Target, UPF0122 protein HMPREF0993_02496 from Eubacteriales: MNEILEQALLYDFYGELLTKHQKEIYEQFVLEDLSLGEIAKEAGISRQGVHDLIKRCNQTLKDYEDKLQLVAKFVAVKDKVKQIDDLLDGYQESDIHDIIEKIRRISGEIIEEL

Starting minibinder: MTEVERALLAVRNNREAVAFLKAREGRYKARGEDDAAELTGEIVRLNEEKGRRLRRRAREAIRRAQ

All structures and outcomes are computational predictions, and none has been confirmed by experiment.

## Mutant 1: L39V

With L39V, predicted binding weakens relative to the starting design, which serves as the template. Leu39, in the binder's second helix, rests against target Tyr64 and Leu68. Valine is also hydrophobic but is one carbon shorter, and it keeps only the Tyr64 contact. The loss probably reflects its shorter reach.

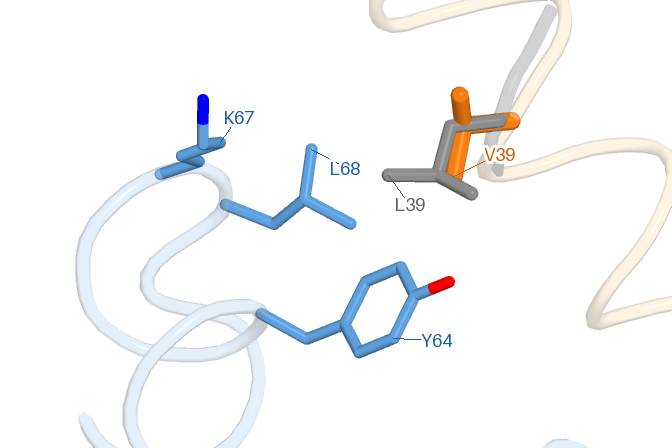
L39V near target Tyr64, Lys67 and Leu68, with the old side chain in gray, the new one in orange and target residues in blue. Dashes in these pictures mark polar contacts in a single prediction; the text follows the consensus of the predictions, so the two can differ.

## Mutant 2: L39H

The L39H mutant is predicted to bind the target far worse than the template. It cannot be placed reliably on the target, so no contacts can be assigned to the histidine. A flat, polar ring is plausibly a poor substitute for leucine against the nonpolar surfaces of target Tyr64 and Leu68.

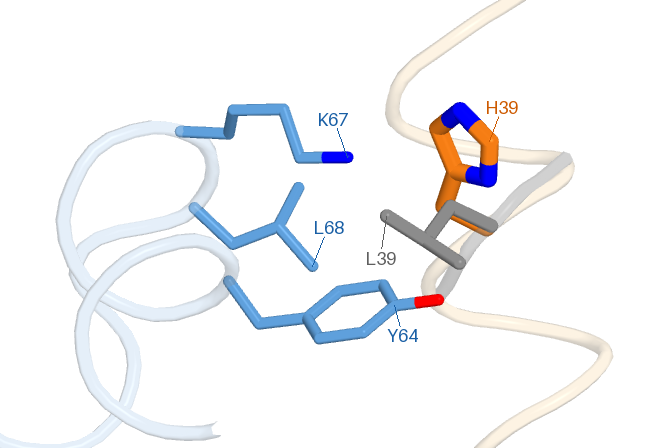
L39H beside target Tyr64, Lys67 and Leu68.

## Mutant 3: R53K

For R53K, the predicted outcome is a large loss of affinity. Binder Arg53, in helix 2, forms a salt bridge with target Glu16, despite lying near the positively charged target Lys23. Lysine retains the charge but makes no stable contact. Binder Lys50 bridges to that glutamate instead, while binder Ala17 and Asn47 lose their contacts with target Phe13. Charge alone appears insufficient, perhaps because lysine lacks arginine's reach and broad hydrogen-bonding tip.

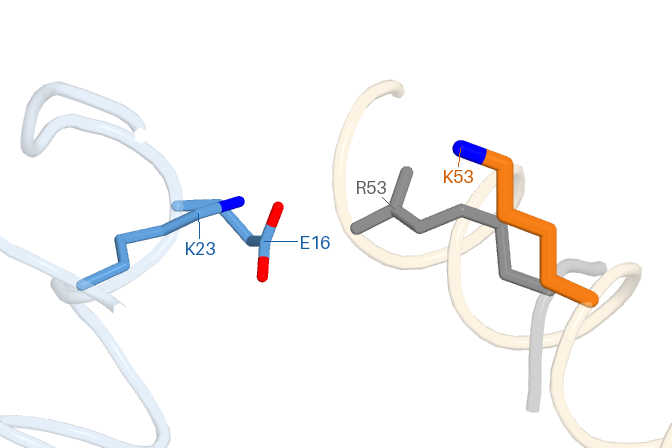
R53K with target Glu16 and Lys23.

## Mutant 4: R53Y

In silico, the affinity of R53Y falls far below that of the template. Tyrosine is uncharged and cannot replace the salt bridge to target Glu16, nor does it settle against any other target residue. Elsewhere, binder Arg24 is no longer close to target Lys73, but any relief of repulsion seems too small to compensate.

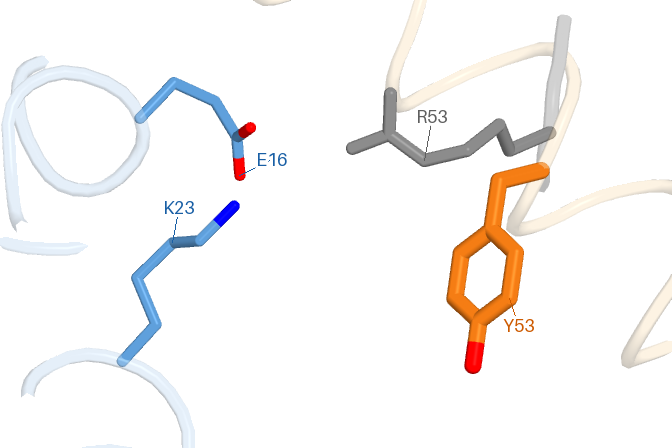
R53Y near target Glu16 and Lys23.

## Mutant 5: L39R

Per the model, binding after L39R moves sharply downward from the template. As with histidine, the binding arrangement is too uncertain to interpret. Arginine would bring a long, charged side chain to the place where leucine meets target Tyr64 and Leu68, and stripping water from that charge is probably costly. The binder keeps Leu39.

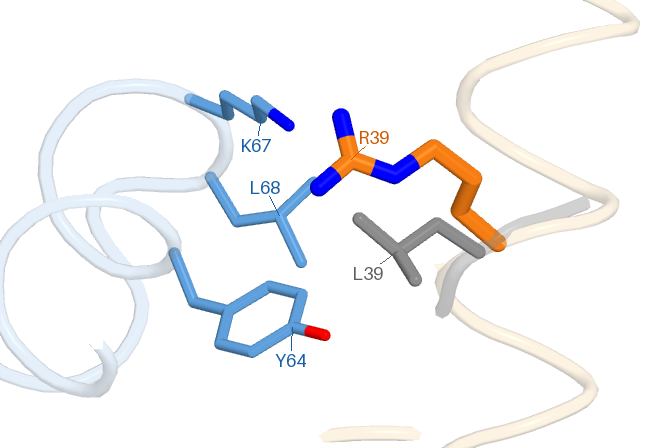
L39R laid onto the template's pose, with target Tyr64, Lys67 and Leu68.

## Mutant 6: L21T

With L21T, predicted binding improves greatly over the template. Leu21, in the binder's first helix, presses against target Phe13 and Leu70, whereas the smaller threonine only grazes them. Neighbouring binder Phe20 also loses its contact with target Leu70. Reduced contact does not itself explain the gain, though leucine may crowd the interface and threonine let the helix seat more comfortably. L21T is carried forward in the new template.

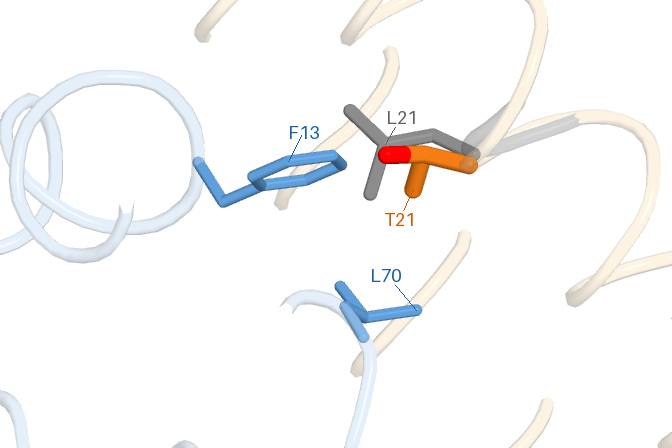
L21T with target Phe13 and Leu70.

## Mutant 7: T21Y

The T21Y mutant is expected to bind much worse than the template. A large aromatic ring replaces a threonine that just reaches target Phe13 and Leu70, and the complex no longer has a dependable predicted geometry. Threonine thus outranks both leucine and tyrosine, consistent with limited room at this position, and it stays in the template.

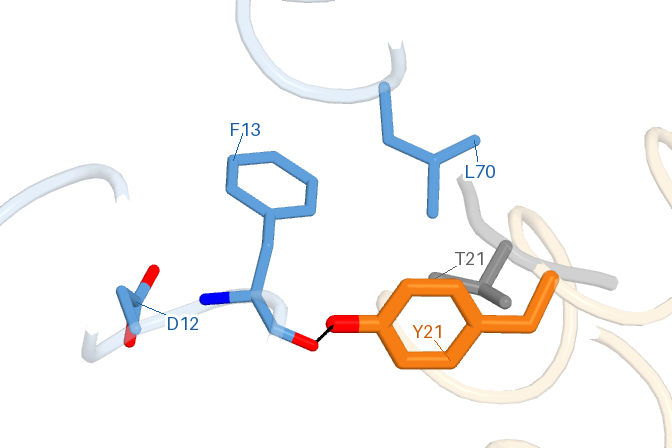
T21Y beside target Asp12, Phe13 and Leu70.

## Mutant 8: A23I

For A23I, the predicted outcome is a gain of affinity. Binder Ala23, in helix 1, has no persistent contact with the target. Isoleucine extends to target Leu114, the loop residue that ends the chain, which binder Phe20, Arg24 and Arg27 already touch. Fuller hydrophobic cover of this leucine is the likely benefit. The template now carries L21T+A23I.

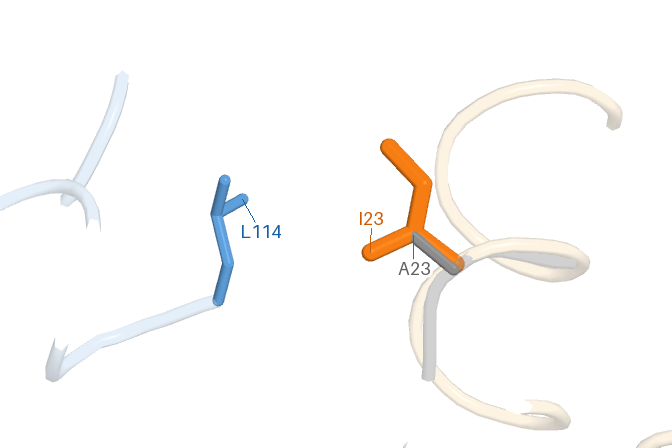
A23I next to target Leu114.

## Mutant 9: N13H

In silico, the affinity of N13H is on par with the template. Binder Asn13, in helix 1, makes only glancing contact with target Asp12, and histidine does the same. The position seems too peripheral for an exchange of polar side chains to matter, and the edit is not retained.

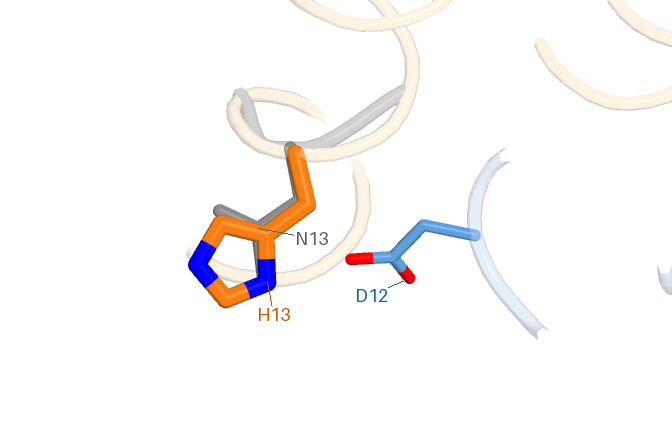
N13H near target Asp12.

## Mutant 10: A17I

Per the model, binding after A17I moves neither up nor down appreciably. Binder Ala17, in helix 1, lies against target Phe13. Isoleucine preserves this contact and also reaches target Asp12. A hydrocarbon side chain offers little to a charged carboxylate, which may be why the extra contact brings no advantage. The template keeps alanine.

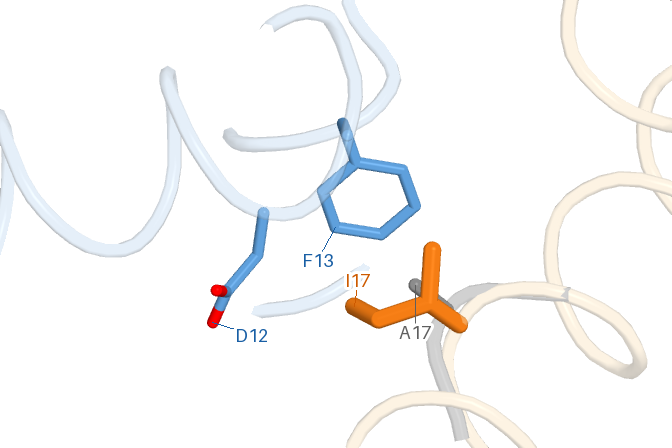
A17I with target Asp12 and Phe13.

## Mutant 11: F20H

With F20H, predicted binding weakens markedly relative to the template. Binder Phe20, in helix 1, nestles among target Phe13, Lys73, Phe74 and Leu114. Histidine loses Leu114, keeps the other contacts and adds hydrogen bonds to the target backbone at Leu70 and Phe74. These bonds apparently do not repay the cost of placing a smaller, more polar ring in a largely hydrophobic site.

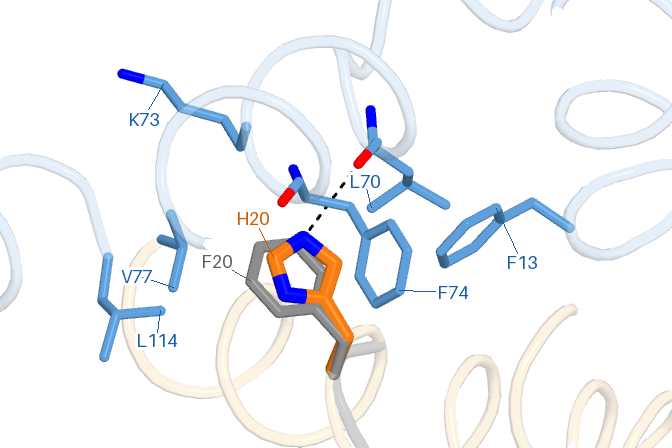
F20H among target Phe13, Leu70, Lys73, Phe74, Val77 and Leu114.

## Mutant 12: A17T

The A17T mutant is predicted to bind about as well as the template. Threonine sits against target Phe13 as alanine does, although binder Glu16 loses its contact with target Phe74. Together with the isoleucine result, this suggests that binder position 17 accepts a branched side chain, polar or not, without profiting from it. Alanine remains.

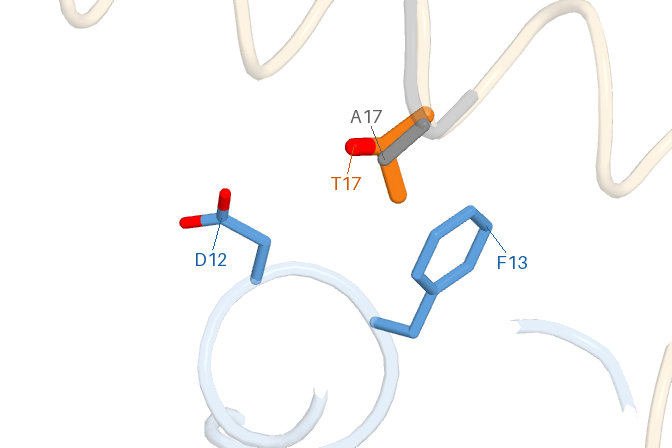
A17T beside target Asp12 and Phe13.

## Mutant 13: Y28L

For Y28L, the prediction is essentially no change in affinity. Binder Tyr28, in helix 1, leans on target Leu68 and hydrogen-bonds to its backbone. Leucine gives up both interactions and finds no lasting replacement. The contacts do not explain why this costs so little, but the tyrosine appears dispensable. The template is unchanged.

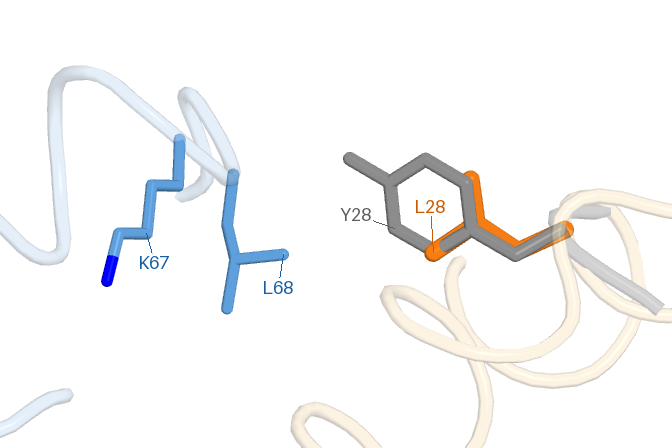
Y28L near target Lys67 and Leu68.

## Mutant 14: A36W

In silico, A36W roughly matches the template in affinity. Binder Ala36, in helix 2, only brushes target Leu68, while tryptophan lies against both target Lys67 and Leu68. There is evidently room for a large ring, though the cost of holding it in place may offset the added packing. The edit is not carried forward.

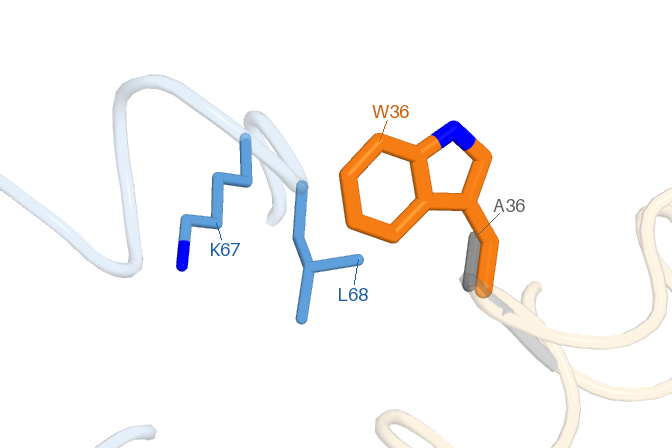
A36W with target Lys67 and Leu68.

## Mutant 15: R27Y

Per the model, binding after R27Y stays about level with the template. Binder Arg27, in helix 1, hydrogen-bonds to the target backbone at Ile111 and Leu114 and lies along Leu114. Tyrosine retains only a light touch on that leucine. Meanwhile, binder Arg24 gains a hydrogen bond to the backbone of target Glu113 and is no longer near the like-charged target Lys73, which may balance the loss. The template keeps Arg27.

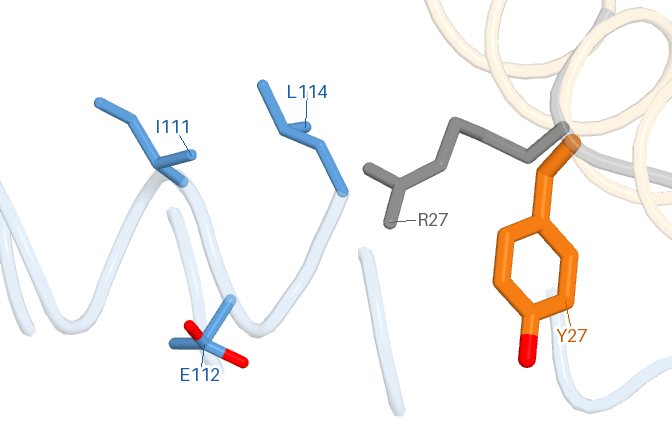
R27Y beside target Ile111, Glu112 and Leu114.

## Mutant 16: E16S

With E16S, predicted binding is effectively unchanged from the template. The binder's Glu16, in helix 1, contacts target Phe74 and forms a salt bridge with target Lys78. Serine keeps only the Phe74 contact. The bridge therefore seems to contribute little, as is common when water competes for both charges. The edit is not adopted.

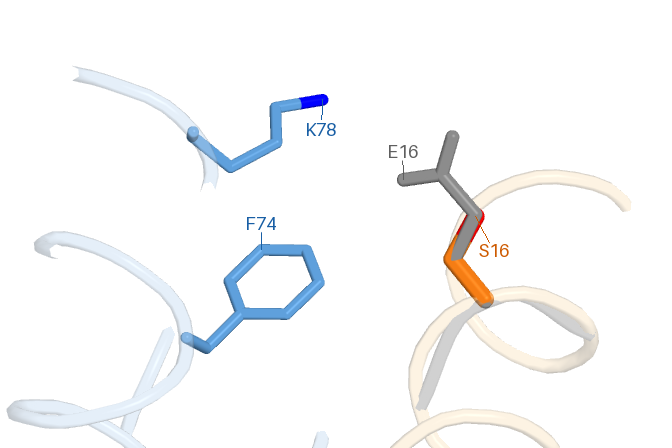
Binder edit E16S with target Phe74 and Lys78.

## Mutant 17: K50M

The K50M mutant is predicted to bind far worse than the template. Binder Lys50, in helix 2, lies against target Glu16, and methionine does likewise. However, the salt bridge from binder Arg53, one helical turn away, to the same glutamate disappears. The damage is plausibly indirect, since both Arg53 mutants also lack this bridge and show large predicted losses.

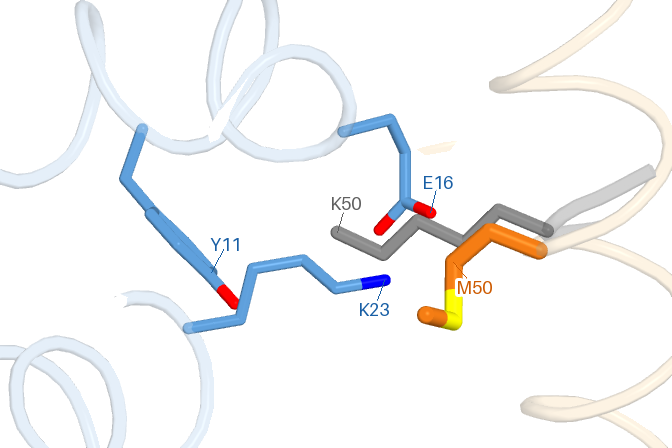
K50M near target Tyr11, Glu16 and Lys23.

## Final design

The highest-ranked design carries L21T+A23I. It is predicted to bind far better than the starting design, and its interface is modelled with confidence.

Final sequence: MTEVERALLAVRNNREAVAFTKIREGRYKARGEDDAAELTGEIVRLNEEKGRRLRRRAREAIRRAQ

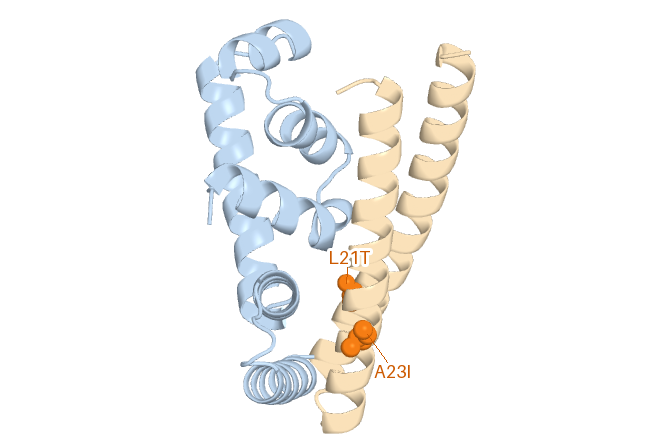
The final complex, with the target in pale blue, the binder in pale orange and the side chains from L21T+A23I as orange spheres.

## What the predictions favor

On binder helix 1, the predictions favor a nonpolar aromatic ring at position 20, set among target Phe13, Lys73, Phe74 and Leu114. Position 21 does best with a compact residue such as threonine, and position 23 with a hydrophobic side chain, such as isoleucine, that reaches target Leu114.

On binder helix 2, they favor leucine at position 39, spanning target Tyr64 and Leu68, and arginine at position 53, paired with target Glu16 and apparently supported by binder Lys50. Binder Ile43, Leu46 and Asn47 also contact the target, as does Arg24 in helix 1, but their preferences are untested.

Binder positions 13, 16, 17, 27, 28 and 36 tolerate the single edits tried, even where contacts are gained or lost. The changes to avoid, according to the predictions, are a polar ring at position 20, bulk at 21, a shorter, polar or charged side chain at 39, and edits at 50 or 53 that break the arginine's salt bridge to target Glu16.